The target is a recombinase family protein from Bacilli.

Target sequence: MKIGYARVSTGLQNLDLQEDSLKSEGCQKIFTDKISGAKSKRPGLKNAIDFAREGGTIVVWQLDRLGRNMQDLITIVNLLNDRGISFYSIQENITMDKSSSTGQLMFHLFAAFAE

Starting minibinder sequence: DEDDELMRKFRSLLKQFEAHVQRRERGGRKLSPKEEKEYKKILEELKKMFSNPKTRDIVFRAFWQMQAEEAARRAEEERRRREEQ

The two are predicted to dock like this:
Amino acid sequence: MKIGYARVSTGLQNLDLQEDSLKSEGCQKIFTDKISGAKSKRPGLKNAIDFAREGGTIVVWQLDRLGRNMQDLITIVNLLNDRGISFYSIQENITMDKSSSTGQLMFHLFAAFAE
Amino acid sequence: DEDDELMRKFRSLLKQFEAHVQRRERGGRKLSPKEEKEYKKILEELKKMFSNPKTRDIVFRAFWQMQAEEAARRAEEERRRREEQ
């Protein structure tokens, strides 16, 4: 099950682009945050993760929509791993999932980063 | 060039990281003081690569290549199995 996540700052013009890309990937449910800055809470992302359940995939247009900086990315990747949720970033064509040895190794690495 | 060297360094560090993880899991959690120091150094180098905007893009490209290589190996193994049937 693919769950889309979109994030825009104020100015909103590229939200349609992100939503169109997420729909093309097969995401029938898309959660959105309209915020900027590294310290802002992301209730849309929280809701997407809660909705996805184990075995689901969070899909973003670009990796920086998932994590705004390295610490943010470490935190979110580890939360996804703890919940058994994969992610896919469309623009970079990056998949991190537990079904591949490369993905498992990367999840291991991000867990070590958090230590 | 410099990008290729960085990709090779990333792959080498990642293999060393994987080896330390496997040693820890198979032999319990007793790494020697020397092995712990090596592990922490490897981890710091990898974290720096992901944290620096210039090197981050290059290491994610290396990760993408590793994913493509794994997929190609799986596809070739599946093709050989079909030929054996």
């Amino acid at each position: 099950m693919k769950i889309g996540y979109a994030r825009v700052s104020t100015g909103l013009q590229n939200l349609d682009l992100q939503e169109d890309s997420l729909k093309s990937e097969g995401c029938q449910k898309i959660f959105t945050d309209k915020i900027s800055g590294a310290k802002s809470k992301r209730p849309g992302l929280k809701n997407a993760i809660d909705f996805a359940r184990e075995g689901g995939t969070i899909v973003v247009w670009q990796l920086d929509r998932l994590g705004r900086n390295m610490q943010d990315l470490i935190t979110i990747v580890n939360l996804l791993n703890d919940r058994g949720i994969s992610f896919y970033s469309i623009q970079e064509n990056i998949t991190m999932d537990k079904s591949s040895s490369t993905g498992q190794l990367m999840f291991h690495l991000f867990a070590a980063f958090a230590e | 060039d410099e990008d290729d060297e960085l990709m090779r360094k990333f792959r080498s560090l990642l293999k060393q990281f994987e080896a330390h993880v496997q040693r820890r899991e198979r032999g319990g959690r007793k790494l020697s003081p020397k092995e712990e120091k090596e592990y922490k150094k490897i981890l710091e180098e990898l974290k720096k690569m992901f944290s620096n905007p210039k090197t981050r893009d290059i290491v994610f490209r290396a990760f993408w290549q590793m994913q493509a290589e794994e997929a190609a190996r799986r596809a070739e193994e599946e093709r050989r199995r079909r030929e054996e049937q």

All structures and binding effects here are computed, and only experiments could confirm them.

The first design, F17L/E70K, is predicted to bind more weakly than the starting sequence, which remains the template. On binder helix 1, Leu17 keeps the target's Leu105 and Leu109 but falls short of His108 and Ala112. On helix 3, Lys70 loses the hydrogen bonds that Glu70 makes to the target's Ser101 and Thr102. The pose also shifts, and either mutation could be responsible.

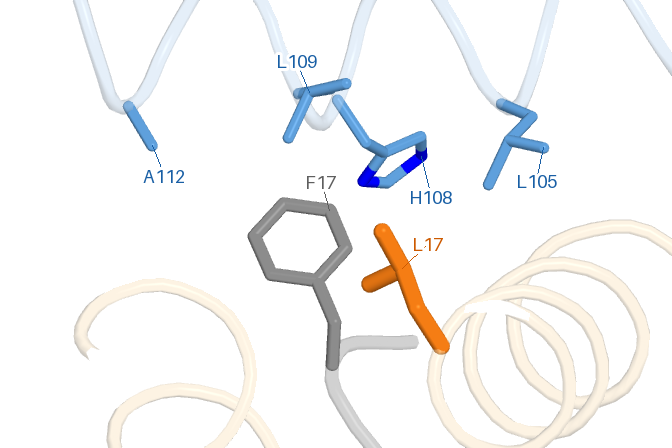
F17L is shown with the old side chain in gray, the new one in orange, and target Leu105, His108, Leu109 and Ala112 in blue. These views use one predicted model apiece and draw its polar contacts as dashes; the discussion ignores those that don't recur across predictions.

L14F/F63Y gives a predicted gain and becomes the template. Binder Leu14 reaches only target Leu105, whereas Phe14 extends to Met106 and Leu109. Binder Tyr63 stays against the target's Met96, Thr102 and Met106, trades Ile94 for Gly103, and adds a hydrogen bond to the Thr95 backbone. Both the wider hydrophobic coverage and the new polar anchor plausibly help.

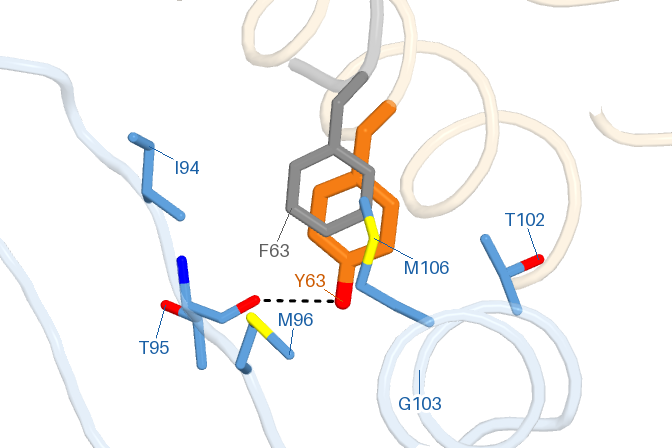
F63Y is shown among target Ile94, Thr95, Met96, Thr102, Gly103 and Met106.

Y63W is computed to be strongly unfavorable. The indole lies on much the same surface, but its hydrogen bond goes to the backbone of target Thr102 instead of Thr95, and binder Arg74 loses its bond to the target's Ser99 backbone. The larger ring probably fits this site less well.

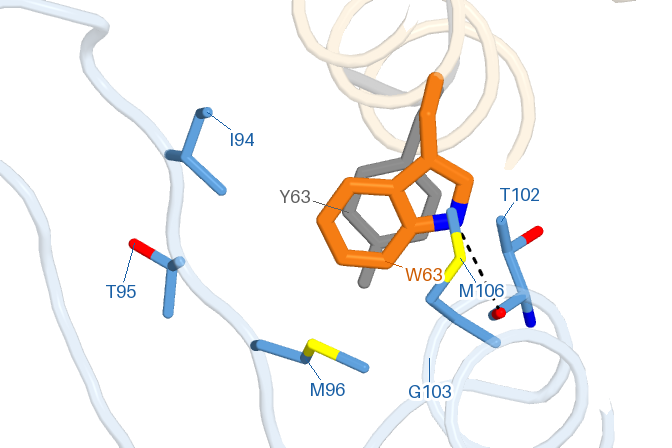
Y63W is shown beside target Thr95, Met96, Thr102 and Met106.

With E18K/F60M, predicted binding is sharply reduced. Binder Lys18 meets target Leu105 just as the glutamate does. Met60 keeps target Ile94, but both it and binder Arg56 lose contact with target Leu63. These modest changes do not readily explain so large a drop.

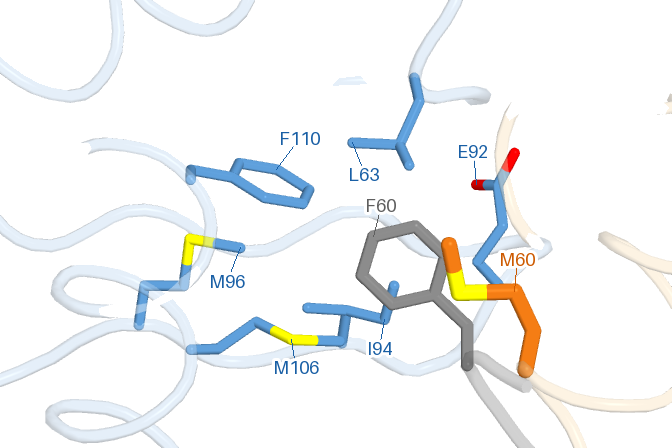
F60M is shown with target Leu63, Ile94 and their neighbors.

E25K/F50A brings a large predicted loss, and the binder can no longer be placed reliably. In the template, Glu25 only grazes target His108, while Phe50 on helix 2 nestles among the target's Met70, Met106, Phe110 and Phe113. Removing that ring from a hydrophobic cluster is the likelier cause, though it is not tested alone.

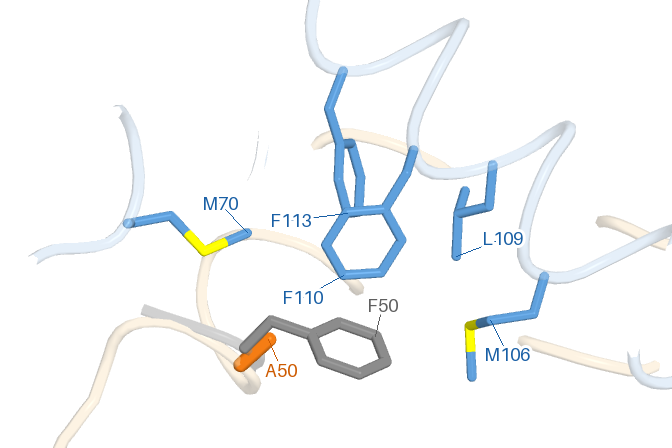
F50A is laid onto the template's pose, beside target Met70, Met106, Leu109, Phe110 and Phe113.

L46Y is predicted to be very harmful. The tyrosine still touches the target's Leu109 and Phe113, but binder Phe14 loses Leu109, and binder Lys47 loses its hydrogen bond to the Phe113 backbone. A longer, more polar side chain here seems to unsettle its neighbors.

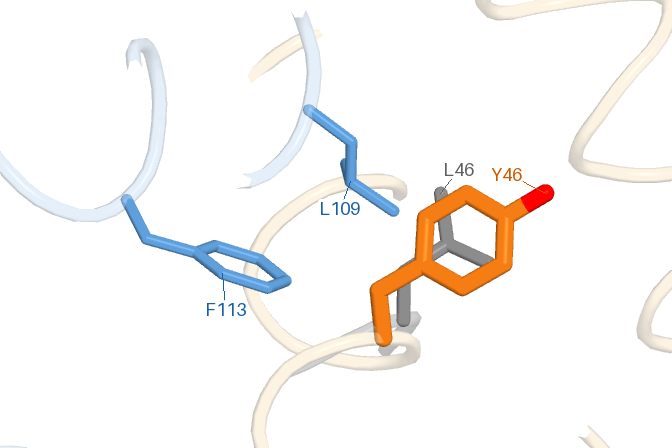
L46Y is shown against target Leu109 and Phe113.

The L43K/L46I design is predicted to bind far more weakly, with no dependable model of the complex. The template's Leu43 covers target Ala112, and its Leu46 covers target Leu109 and Phe113. A charge beside this nonpolar patch, a β-branched side chain within the helix, or both may spoil the fit.

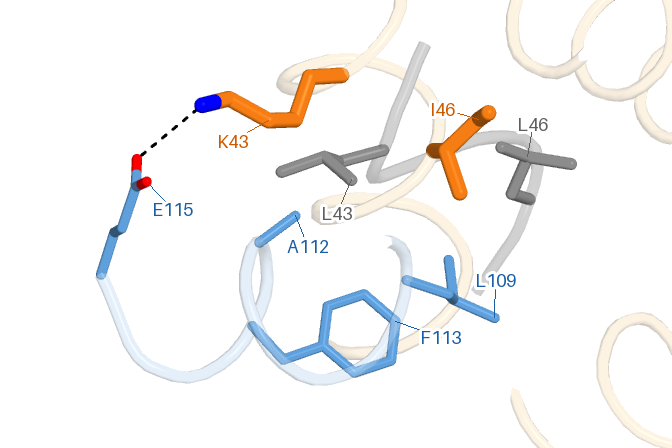
L43K/L46I is shown with target Leu109, Ala112, Phe113 and Glu115.

For F50Y/S51A, the predicted loss is large. Binder Tyr50 retains the target's Met70, Phe110 and Phe113 but gives up Met106, while Ala51 touches Met70 as the serine does. Binder Arg56 also leaves target Leu63. Burying a hydroxyl among hydrophobic residues may be costly, although a contribution from S51A cannot be excluded.

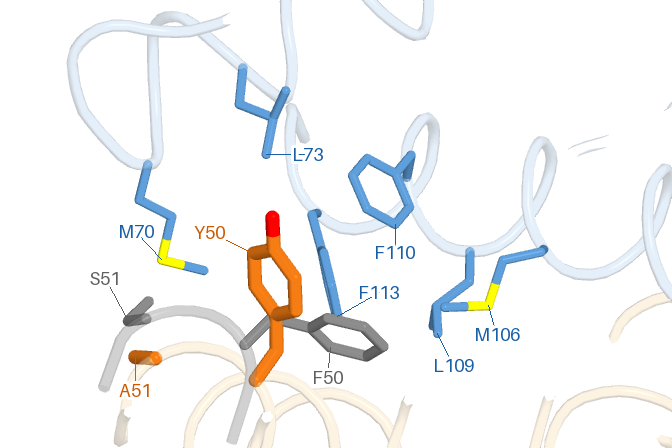
F50Y/S51A is shown near target Met70, Met106, Phe110 and Phe113.

S51L/E70D is computed to be unfavorable. Binder Leu51 simply keeps the contact with target Met70. Binder Glu70 hydrogen-bonds to both backbone and side chain of the target's Ser101 and Thr102, at the start of a helix, where a carboxylate is well suited. Asp70 holds only the Thr102 side chain, which suggests it is too short, and binder Arg74 loses its bond to target Ser99.

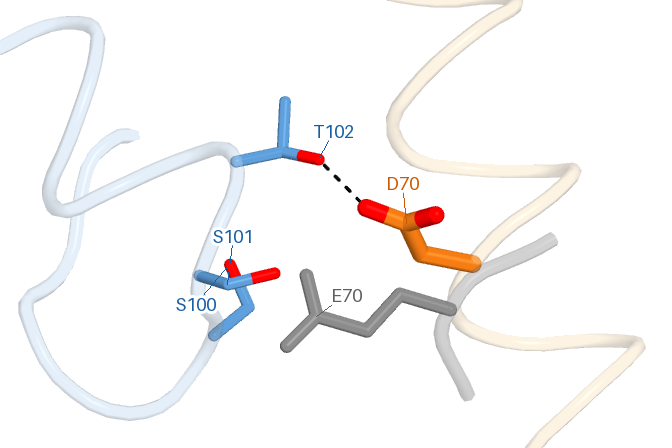
E70D is shown facing target Ser100, Ser101 and Thr102.

E25H/D57A leaves predicted binding essentially unchanged, so the template stands. Neither new side chain makes a lasting contact. The binder gives up a glancing touch on target His108 and removes a negative charge near target Glu92, and apparently neither matters much.

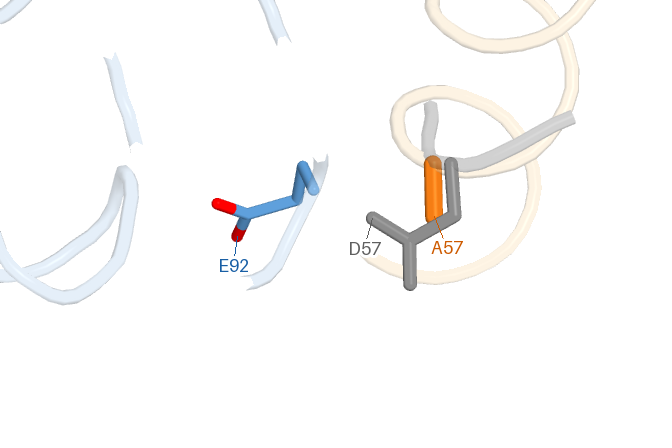
D57A is shown opposite target Glu92.

With F60L/Q67Y, predicted binding is improved, and both mutations enter the template. Binder Gln67 hydrogen-bonds to target Ser100 and touches Thr102; Tyr67 lies across the target's Thr95, Asp97, Ser100 and Thr102 and hydrogen-bonds to Asp97. That broader coverage of strand and loop may account for the gain. Binder Leu60 keeps target Ile94 without reaching Leu63, so the Leu63 contact looks dispensable at this position.

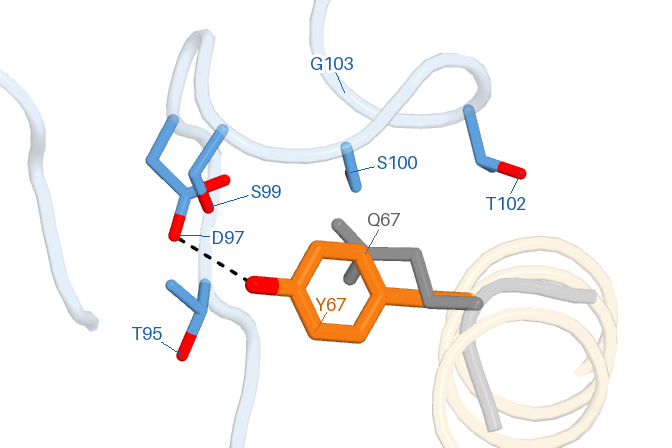
Q67Y is shown over target Thr95, Asp97, Ser100 and Thr102.

F50R/R56V is predicted to be severely harmful and leaves the binding mode uncertain. The template's Phe50 contacts target Met70, Met106, Leu109, Phe110 and Phe113, a setting that would offer a charged guanidinium little compensation. Shortening binder Arg56, which rests on target Leu63, may add to the cost.

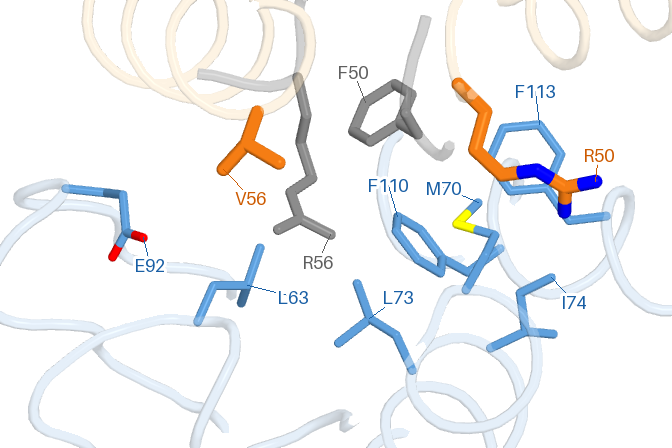
F50R/R56V is laid onto the template's pose, near target Leu63, Met70, Phe110 and Phe113.

L60E alone produces a large predicted loss, again without a reliable placement. Binder Leu60 sits against target Ile94, and a carboxylate there would presumably shed water with nothing to pair with. The nearby target Glu92 could also repel it.

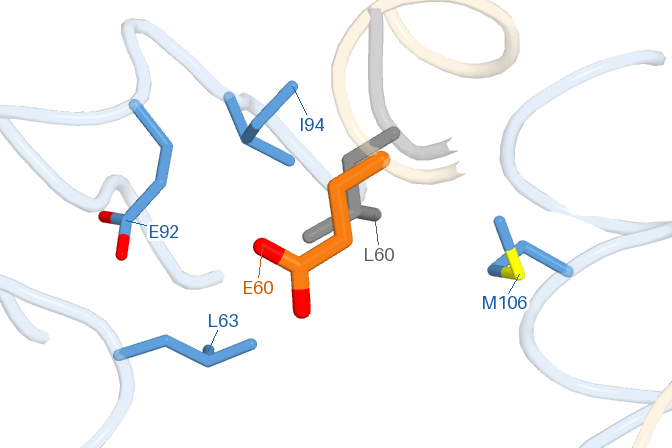
L60E is laid onto the template's pose, with target Leu63, Glu92, Ile94 and Met106.

The F17M design is predicted to bind more weakly. Methionine preserves contact with the target's Leu105, His108 and Leu109 but misses Ala112, and a new hydrogen bond from binder Tyr39 to His108 does not make up the difference. A broad, rigid ring probably covers this helix face better.

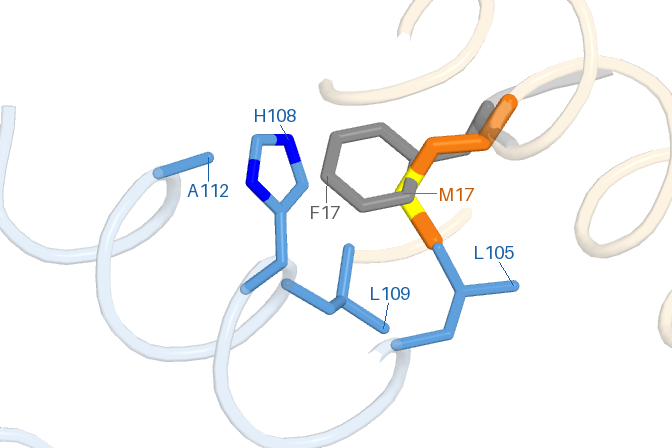
F17M is shown along target Leu105, His108, Leu109 and Ala112.

L60I/Y67H is computed to be highly unfavorable. Binder Ile60 still meets target Ile94, and His67 hydrogen-bonds to target Asp97 and Ser100, though it packs less broadly than tyrosine. Binder Phe50 also loses target Leu109. The smaller ring or the altered branching could each be to blame; keeping hydrogen bonds is evidently not enough.

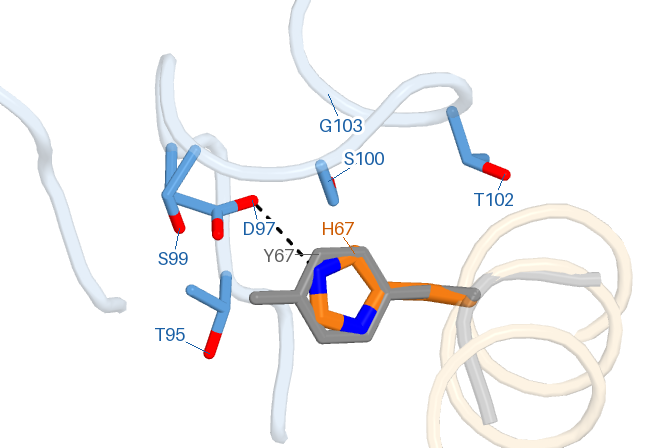
Y67H is shown beside target Thr95, Asp97, Ser100 and Thr102.

Predicted binding is greatly reduced by F17L/R56K. Binder Leu17 again loses the target's His108 and Ala112, while Lys56 leaves target Leu63 and only brushes Gln91. Binder Phe14 also slips off target Leu109, and the hold of helix 2 on target Phe113 loosens. This fits a preference for phenylalanine at 17, without isolating it.

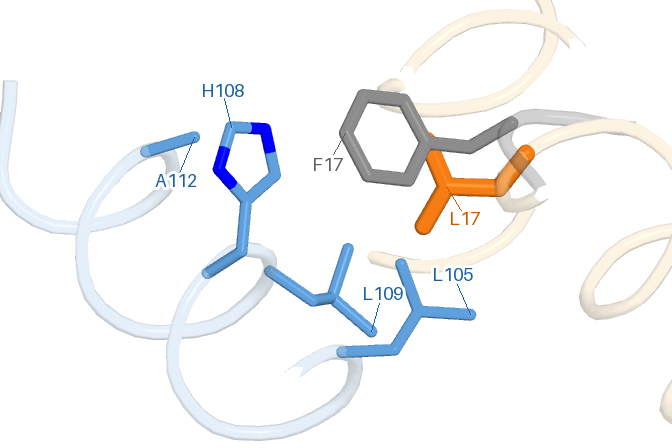
F17L is shown with target Leu105, His108, Leu109 and Ala112.

Y63N gives a large predicted loss. Binder Tyr63 contacts the target's Ile94, Met96, Thr102 and Met106 and bonds to the Thr95 backbone, whereas asparagine retains only Met106. Taken with the tryptophan result, this suggests that tyrosine has the size to fill the site and the reach to bond to the strand.

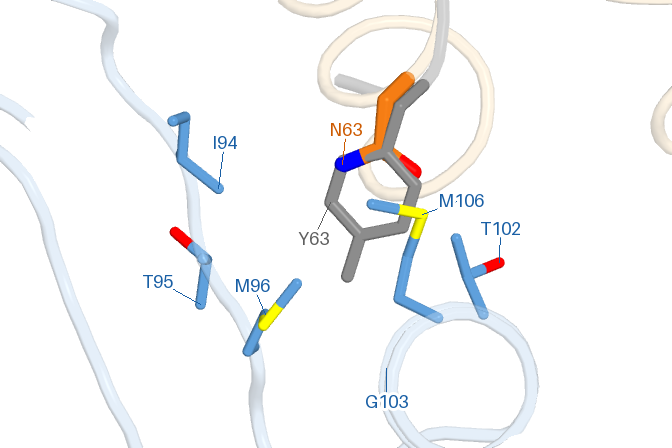
Y63N is shown among target Ile94, Thr95, Met96, Thr102 and Met106.

F14Y/E70F is predicted to bind much more weakly, and no trustworthy pose emerges. It adds a hydroxyl where binder Phe14 meets the target's nonpolar Leu105, Met106 and Leu109, and it removes the carboxylate that bonds to target Ser101 and Thr102. Either change might suffice.

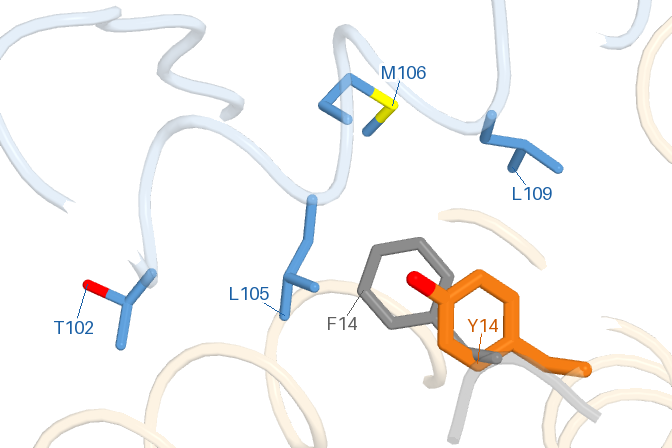
F14Y is shown next to target Thr102, Leu105, Met106 and Leu109.

W64R is predicted to be helpful and is kept. In the template, Trp64 only skims the target's Asn93 and Ile94. Arg64 lies against Asn93 and hydrogen-bonds to the backbone of target Glu92, so a flexible donor seems to suit this polar edge better than a bulky indole.

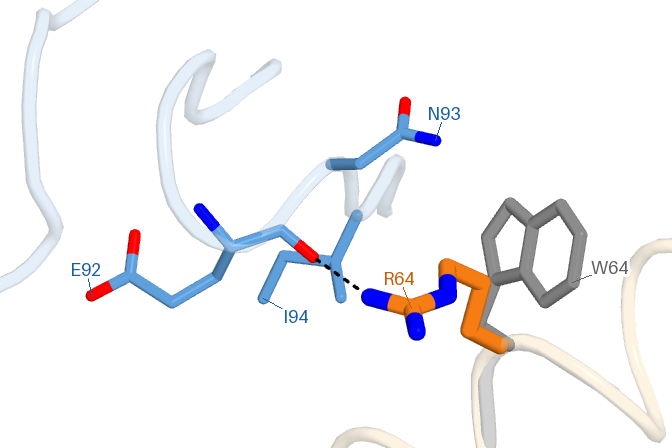
W64R is shown beside target Glu92, Asn93 and Ile94.

The best design overall thus carries L14F/F60L/F63Y/W64R/Q67Y. It is predicted to bind far more tightly than the start, with a confidently modelled interface.

Final sequence: DEDDELMRKFRSLFKQFEAHVQRRERGGRKLSPKEEKEYKKILEELKKMFSNPKTRDIVLRAYRQMYAEEAARRAEEERRRREEQ

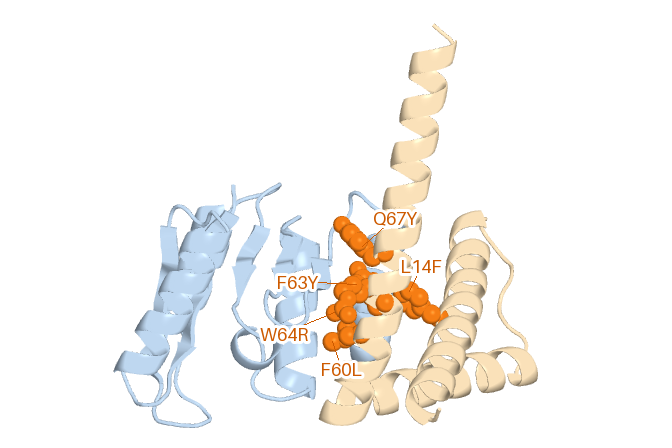
The final complex is shown with the target in pale blue, the binder in pale orange, and the side chains changed from the start as orange spheres.

The predictions favor a binder that covers the target's helical face from Leu105 to Phe113, along with Met70, with nonpolar side chains: phenylalanine at binder positions 14, 17 and 50, and leucine at 43 and 46. Leucine at 60 serves target Ile94. Along the target's strand and loops, they favor packing combined with hydrogen bonds: binder Tyr63 to the Thr95 backbone, Arg64 to the Glu92 backbone, Tyr67 to Asp97, and Glu70 to Ser101 and Thr102. Binder positions 25 and 57 appear tolerant.

They disfavor charges or hydroxyls in the hydrophobic patch, smaller side chains at binder positions 17, 50 and 67, a larger or much smaller one at 63, and shortening or removing the carboxylate at 70. The preferences at 17, 46, 60, 63 and 64 have support from single mutations; the rest come from paired changes and are less certain.